Researcher: What surface does this nanobody cover on its target, the ESX secretion-associated protein EspG from Nocardia?

Target: MNRTWRFTDIEFFVLWDSLREGPLPPPLVFTSRTPLHDDFVRELVETQDALRSRVDSSFDEVLEVLLHPDIKIVVDGWDGADADDPKRCVRQYAARRGDRGYVVTQLPGETIWHSGGFVITETEAIALADAVVAALPEAEPGRQSGIVLADADGGDELDYSYGRSAVADSFEESAPGRAARFLRAPAVTIGTIAVVQGWSRFGPRGIVRREIGWRDIEDDGRYAIAPDTSSAVVGVTPDRLRTMINTEIAVVVGAIKDERI

Starting nanobody: QWQLVESGGGLVQAGGSLRLSCTASGFIYGFHVSGWYRQTAGNEREWVAFIDVDGDTNYADSVEGRFTISRDNAKNTVYLQMNSLKPEDTAVYYCAAALGGRSSFRRGKYWGQGTPVTVSS

The two are predicted to dock like this:
Amino acid sequence: MNRTWRFTDIEFFVLWDSLREGPLPPPLVFTSRTPLHDDFVRELVETQDALRSRVDSSFDEVLEVLLHPDIKIVVDGWDGADADDPKRCVRQYAARRGDRGYVVTQLPGETIWHSGGFVITETEAIALADAVVAALPEAEPGRQSGIVLADADGGDELDYSYGRSAVADSFEESAPGRAARFLRAPAVTIGTIAVVQGWSRFGPRGIVRREIGWRDIEDDGRYAIAPDTSSAVVGVTPDRLRTMINTEIAVVVGAIKDERI
Amino acid sequence: QWQLVESGGGLVQAGGSLRLSCTASGFIYGFHVSGWYRQTAGNEREWVAFIDVDGDTNYADSVEGRFTISRDNAKNTVYLQMNSLKPEDTAVYYCAAALGGRSSFRRGKYWGQGTPVTVSS
């Protein structure tokens, strides 16, 4: 029973905004194409009215899970050569609560700030990682082994200064030298897959967030880096990536259980 | 077209405080101001602080403990409270829009006009 919904950018924005004022959840974006505020407000009202005949109360359950998940997965990827190419952006917001899960995929718009619409797919909560991986662009697994990103400081893996702080002063390539070479390699896609606790009784500072870095290396394939793994970079099949994501889901589940005691 | 508008800069004595704000105009929803950079003459822009829609914050080491970033989602406005200001905090402060997490902020493609801050000793 895999229901799918398709909305224009403003339709999904209206559904979201009616329940929680403010921007869409990262990595999703909405930018109005209507320059005058009063015209935009009118457009929102008209859109809301039109949605009443298309969207029944069963979708309220979908929105409830998207707004108040136990666990969410944020997928944010871009072209390594041109981060501003909207056609190369990968954006997913996945959420689960109870036995249900949903994956929201943003379609490319005219800029990286615009959306071409949103597709929402229902899944079982236990299959959330499967649905996330299935929605990624296809890539072969990376062929290299033995790459370790030494000295990955405190979760700032996407800080470009990491590679520049690694100093190799021997004529044998050091572990930091190999890591720097990997990070400089031309990438078709650079991105992150973050598994995030939906809420914490300790507020935003209590939210557990587990990030998997990924890169699709040109003329090679897909690599991933899990947290707390000595920064080892591994070539990944879809099955391996699903396992990595499910491992991080288990960490977040543990954190949620620890708060309930 | 939309733009980011900073305000709250000015001249202040060392040890003083300022509160900067940044509001998105031209489109009302689905876009958020996510952080602050600063720039001194002749240098590249330096990252200062980040906040996402869920309130998760990060700070540069040079300002942690002195600066606080916050947001008002209903107003699509981000604030930077700057306390215990030092002469080395003198810069033009820019807010930036982000599309998602920290990676998107590094791509920070949309900047305000900047608001100058001068800290005299």
């Amino acid at each position: 029973m895999n229901r799918t919904w398709r909305f224009t950018d403003i339709e999904f924005f209206v559904l979201w905004d009616s329940l929680r004022e403010g921007p869409l959840p990262p990595p999703l974006v909405f930018t109005s194409r209507t320059p005058l505020h009063d015209d935009f407000v009118r457009e929102l009202v008209e859109t809301q009215d039109a949605l009443r005949s298309r969207v029944d109360s069963s979708f309220d359950e979908v929105l409830e899970v998207l707004l108040h998940p136990d666990i969410k997965i944020v997928v944010d990827g871009w072209d390594g050569a041109d981060a501003d190419d909207p056609k190369r952006c990968v954006r997913q917001y996945a959420a689960r609560r109870g036995d249900r899960g949903y994956v929201v995929t943003q379609l490319p718009g005219e800029t990286i700030w615009h959306s071409g619409g949103f597709v929402i797919t229902e899944t079982e909560a236990i299959a959330l990682a499967d649905a996330v991986v299935a929605a990624l662009p296809e890539a072969e697994p990376g062929r290299q082994s033995g790459i370790v990103l030494a000295d990955a400081d405190g979760g700032d893996e996407l800080d470009y200064s990491y590679g520049r702080s690694a100093v190799a002063d021997s004529f044998e390539e050091s572990a930091p030298g190999r890591a720097a070479r990997f990070l400089r390699a031309p990438a078709v896609t650079i991105g992150t897959i973050a598994v995030v606790q939906g809420w914490s009784r300790f507020g935003p500072r209590g939210i557990v967030r587990r990030e998997i870095g990924w890169r699709d290396i040109e003329d090679d394939g897909r690599y991933a880096i899990a947290p707390d793994t000595s920064s080892a970079v591994v070539g990944v099949t879809p099955d391996r990536l699903r396992t990595m994501i499910n491992t991080e889901i288990a960490v977040v589940v543990g954190a949620i259980k620890d708060e309930r005691i | 077209q939309w733009q980011l508008v900073e305000s709250g800069g000015g001249l202040v004595q060392a040890g003083g405080s300022l509160r900067l704000s940044c509001t998105a105009s031209g489109f009302i929803y689905g876009f958020h101001v996510s952080g602050w950079y600063r720039q001194t003459a002749g240098n590249e822009r330096e990252w200062v602080a980040f906040i996402d829609v869920d309130g998760d914050t990060n700070y540069a080491d040079s300002v942690e403990g002195r600066f606080t970033i916050s947001r008002d989602n209903a107003k699509n406005t981000v604030y930077l409270q700057m306390n215990s200001l030092k002469p080395e905090d003198t810069a033009v402060y820019y807010c930036a829009a982000a599309l998602g997490g920290r990676s998107s902020f590094r791509r920070g493609k949309y900047w305000g006009q900047g608001t100058p801050v001068t800290v005299s000793s």

Modeller: The site spans a proline-rich loop, a tryptophan-bearing loop, and nearby strands and helices carrying both charges. All structures and binding effects here are computed estimates that await experimental confirmation. Numbering runs sequentially along each chain, without an antibody scheme.

Researcher: The first step makes the binder swaps I28T/T57A/L99P. Is that an improvement?

Modeller: No, it's a predicted setback. Neither this variant nor the start docks convincingly, so contacts can't explain it. Proline might restrict CDR3, but all three CDRs change together.

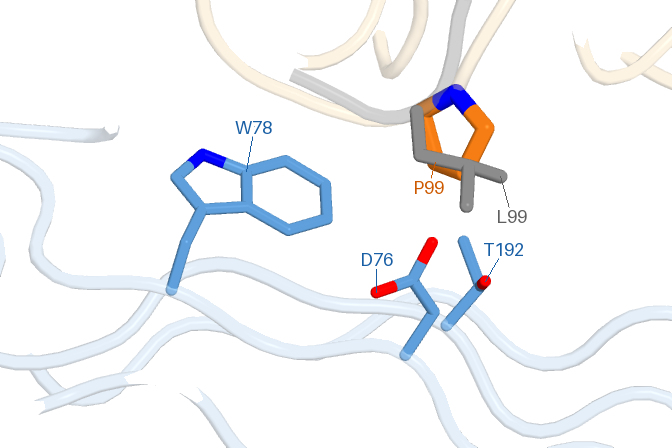
L99P near target D76, W78 and T192, with the old side chain overlaid in gray, the new in orange and target residues in blue. Dashes in these pictures mark polar contacts in a single prediction; the discussion ignores those that don't recur across predictions.

Researcher: Might R107M bind more poorly than the start?

Modeller: Yes, poorer binding is expected. CDR3 loses a positive charge, though without a reliable pose I can't name a partner for it.

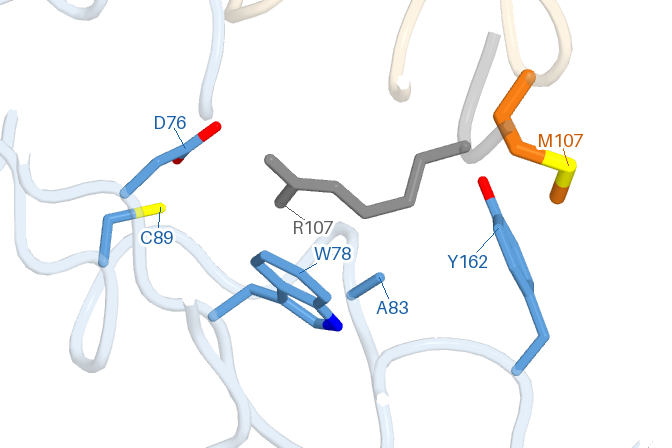
R107M with target D76, W78 and A83.

Researcher: Could D54Q/S104H/R107W boost binding?

Modeller: No, it likely reduces binding, going by the prediction. CDR2 loses an acid and CDR3 gains two rings, with the placement still uncertain.

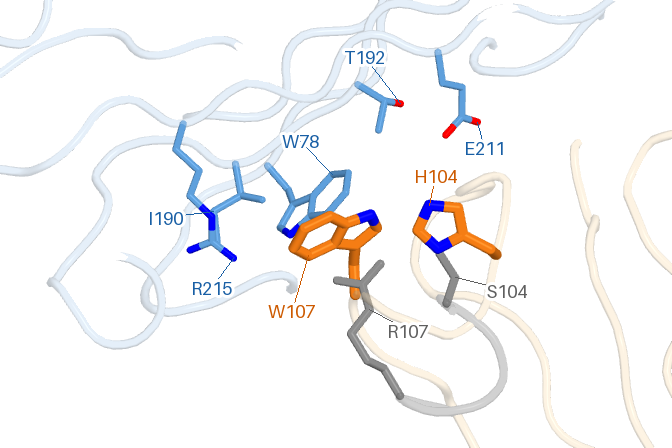
R107W and S104H with target W78, T192 and E211.

Researcher: Would you expect F27P/Y29N/R107I to destabilise the complex?

Modeller: Yes, the modelled complex is less stable. Two CDR1 aromatics disappear along with the arginine, and no dependable interface shows which loss matters.

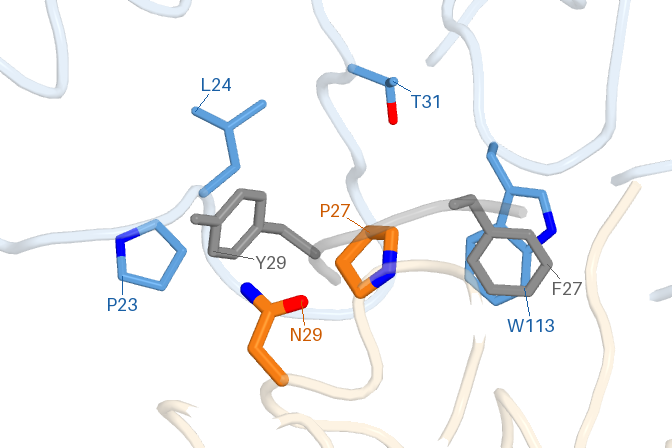
Y29N and F27P with target P23, L24, T31 and W113.

Researcher: Would G101R/R107Y/Y110I disrupt binding?

Modeller: Yes, disruption is predicted. CDR3 gives up a flexible glycine and relocates a charge, but the docking remains unresolved.

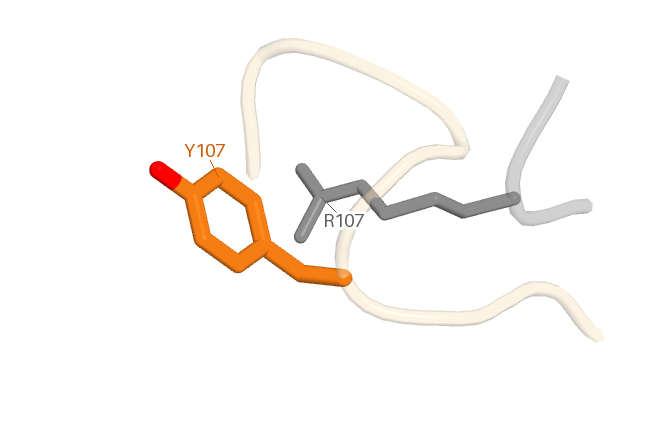
R107Y, with no target residue near enough to draw.

Researcher: Is F31Y/G55N/A97G an improvement over the running best?

Modeller: No, computed binding falls back. Removing a glycine from CDR2 and adding one to CDR3 may alter loop shape, though there are no trustworthy contacts to check.

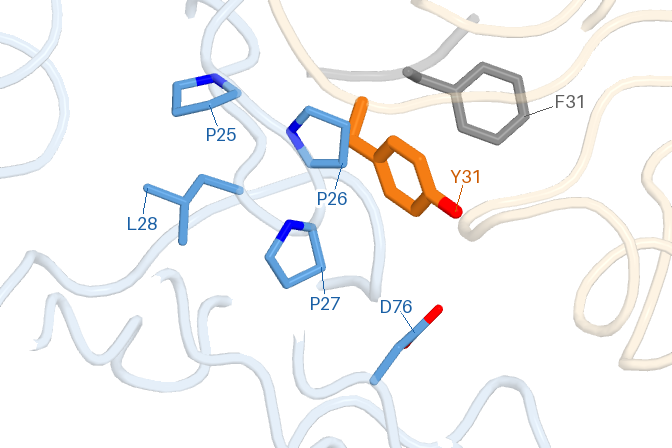
F31Y with target P25, P26, P27 and L28.

Researcher: Might Y29I/F31S/D54E bind more poorly?

Modeller: Yes, weaker binding is expected. CDR1 again loses two aromatics, and again no clear pose explains the result. The start remains the running best.

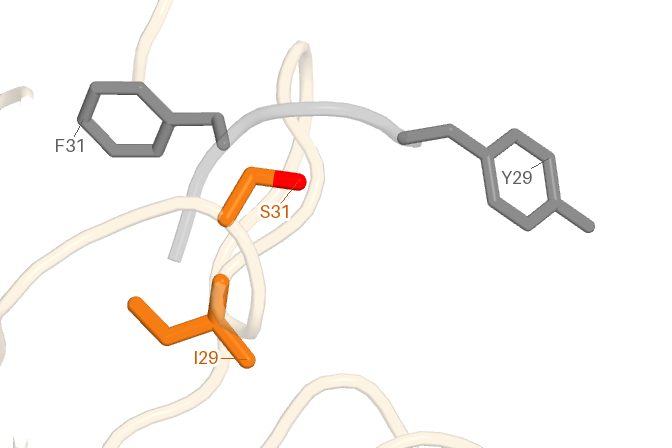
Y29I and F31S, with no target residue within drawing range.

Researcher: Could I28T/G108K/Y110H strengthen binding?

Modeller: Yes, a boost is predicted, and a credible pose appears. In CDR1, T28 hydrogen-bonds to target T31, which isoleucine's side chain could not do, and rests against target W113. In CDR3, K108 forms a salt bridge with target D84, while H110 also meets target W113. No swap earns sole credit, and I28T was also part of the unsuccessful first step. All three carry forward.

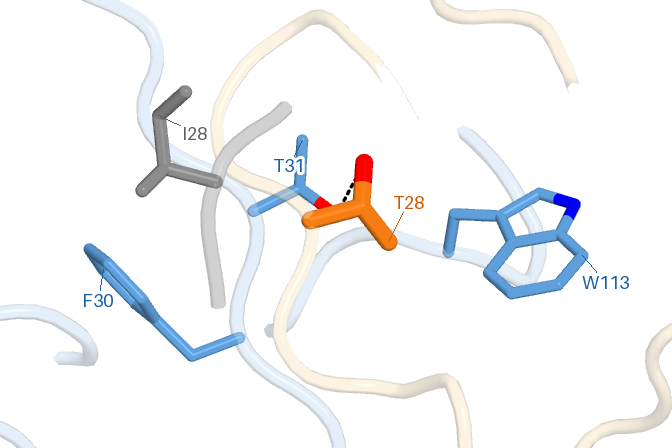
I28T with target F30, T31 and W113.

Researcher: Would you expect V53A/T57A/H110Y to destabilise that complex?

Modeller: No, it's predicted to be greatly stabilised. In CDR2, A53 keeps valine's contact with target P26. Binder T57 only grazed target R205, whereas A57 hydrogen-bonds to it through the backbone. The restored Y110 lies against target W113, as histidine did.

Meanwhile, binder D52 and D54 gain salt bridges to target R209, and D54 also meets target I207. Smaller side chains may let CDR2 settle closer, though these swaps aren't tested separately. This becomes the running best.

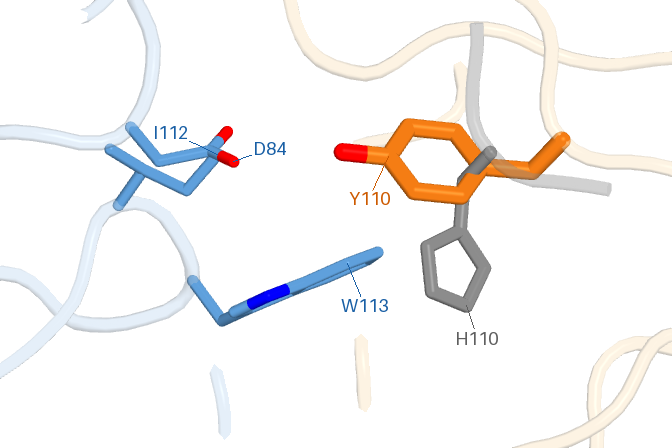
H110Y with target D84, I112 and W113.

Researcher: Would G30F/S104E/K108P disrupt binding?

Modeller: Yes, severe disruption is predicted, and the pose becomes uncertain. Binder G30 sat lightly against target L28 and V29, where phenylalanine may not fit. Binder S104 hydrogen-bonded to target D76, which could repel glutamate. Proline also can't keep lysine's salt bridge to target D84.

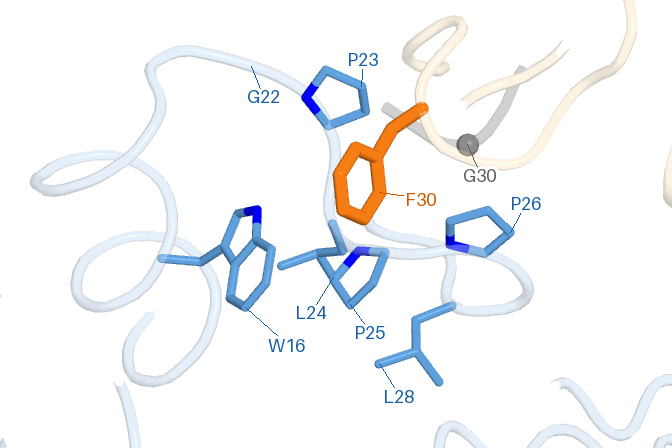
G30F overlaid on the earlier pose, with target W16, L24, P25 and L28.

Researcher: Is D56W/S103H/R106Y an improvement?

Modeller: No, it's a large predicted setback, leaving no reliable docking. Binder D56 paired with target R209, and binder R106 with target E211; neutral aromatics can't replace those salt bridges. Binder S103 hydrogen-bonded to target D76 and T192, and histidine may be too bulky there.

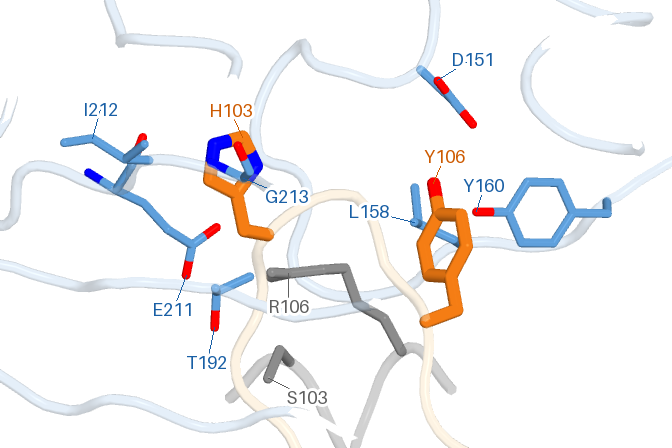
R106Y and S103H overlaid on the earlier pose, with target L158, T192 and E211.

Researcher: Might F31M/S103I/R107N bind more poorly?

Modeller: Yes, far poorer binding is expected, again without a settled pose. Binder F31 leaned on target W113, and binder R107 on target W78 and A83. Isoleucine lacks serine's hydroxyl, so both replacements of binder S103 fit a preference for something small and polar, although neither is isolated.

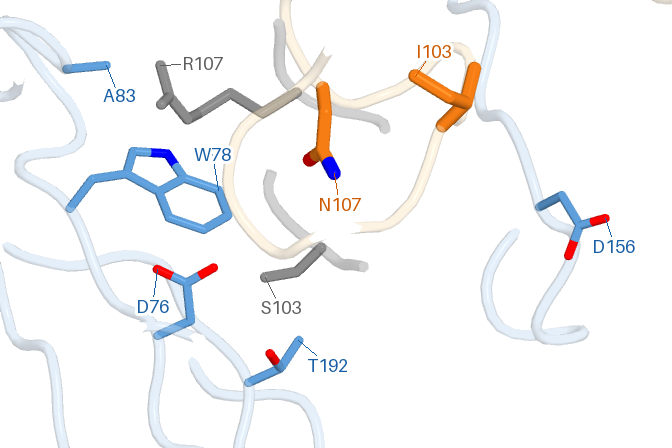
S103I and R107N overlaid on the earlier pose, with target D76, W78, A83 and T192.

Researcher: Could N58D boost binding?

Modeller: Yes, predicted binding rises, and the swap is kept. This CDR2 asparagine only brushed target R205, and aspartate makes no lasting contact. Extra negative charge near the target's arginines might help, but direct contacts don't explain the gain.

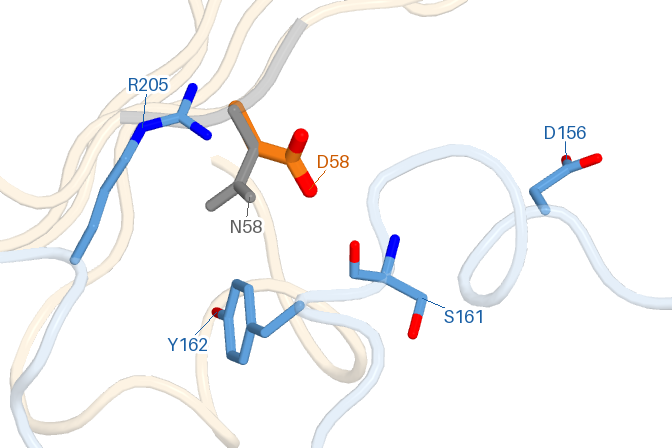
N58D with target D156, S161, Y162 and R205.

Researcher: Would you expect Y59E to destabilise the complex?

Modeller: No, modelled stability stays about level. Tyrosine had no consistent partner, and glutamate just skims target R205, suggesting a peripheral position. Binder S103 picks up a hydrogen bond to target D76 without a clear net benefit, so the running best keeps Y59.

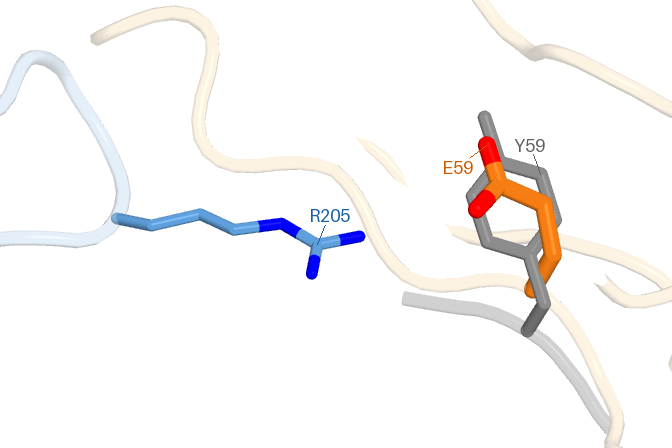
Y59E with target R205.

Researcher: Would G100N disrupt binding?

Modeller: Yes, predicted binding drops sharply. This CDR3 glycine lay lightly against target P26, P27 and D76. Asparagine hydrogen-bonds to that aspartate, but the nanobody shifts. Although binder T28 gains packing against target T31, binder D54, D56 and L99 lose theirs with target I207, P204 and V29, respectively. Making room for a side chain seems to cost more than the new bond returns.

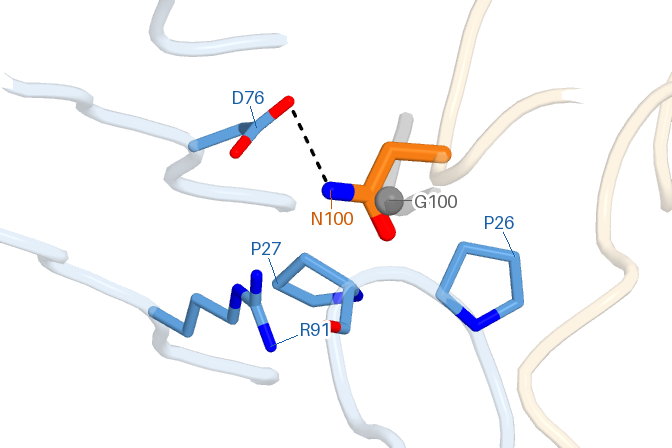
G100N with target P26, P27, D76 and R91.

Researcher: Is G30A/F50W/R107K an improvement over the running best?

Modeller: No, it's computed to be much worse. Binder A30 presses on target V29, which glycine only grazed, but W50 loses phenylalanine's faint touch on target Y160. Binder K107 gives up arginine's contact with target W78 and scarcely reaches target D156.

The pose moves, adding CDR1 contacts while CDR2 loses its packing on target P26 and I207 and the bridge from binder D52 to target R209. Both replacements of binder G30 fit a need for glycine, but their companion swaps could be responsible.

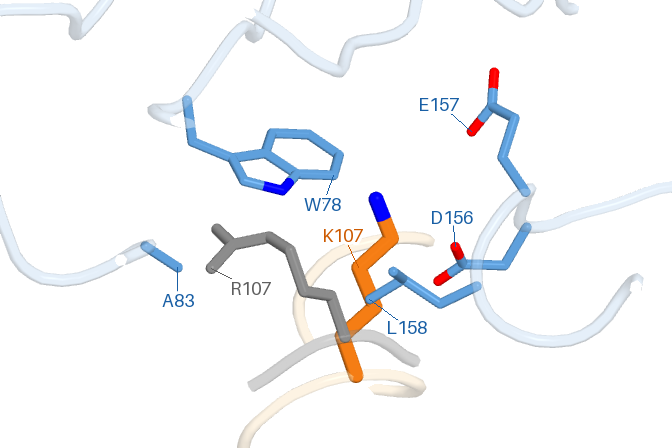
R107K with target W78, A83 and D156.

Researcher: Which design comes out best overall?

Modeller: The one carrying I28T/V53A/T57A/N58D/G108K, with position 110 back to tyrosine. It has a confident modelled interface and is predicted to bind far better than the start.

Final nanobody: QWQLVESGGGLVQAGGSLRLSCTASGFTYGFHVSGWYRQTAGNEREWVAFIDADGDADYADSVEGRFTISRDNAKNTVYLQMNSLKPEDTAVYYCAAALGGRSSFRRKKYWGQGTPVTVSS

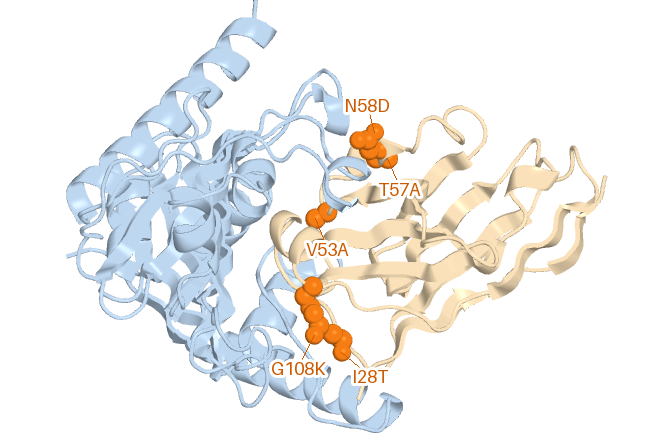
The final complex, with the target pale blue, the binder pale orange and side chains that differ from the start as orange spheres.

Researcher: So what does this target want from a binder?

Modeller: The predictions favor aromatic and nonpolar side chains around target W113, supplied by binder W2, F31, L99 and Y110. In CDR1, F27 and Y29 pair backbone to backbone with target S32 and F30, while T28 offers a hydroxyl to target T31 and H32 lies along the target's prolines.

They favor a compact, acidic CDR2, with alanines at 53 and 57, aspartate at 58, and D52 and D54 facing target R209. In CDR3, they favor small hydroxyl groups at 103 and 104 for target T192 and D76, an aromatic at 105 for target Y160, arginine at 107 against target W78, and lysine at 108 for target D84.

They disfavor asparagine in place of binder G100 and, less certainly because those swaps came in groups, bulk at binder 30 or 103, an acid facing target D76, and aromatics replacing salt-bridging residues. A new contact seems worthwhile only if the rest of the interface stays seated.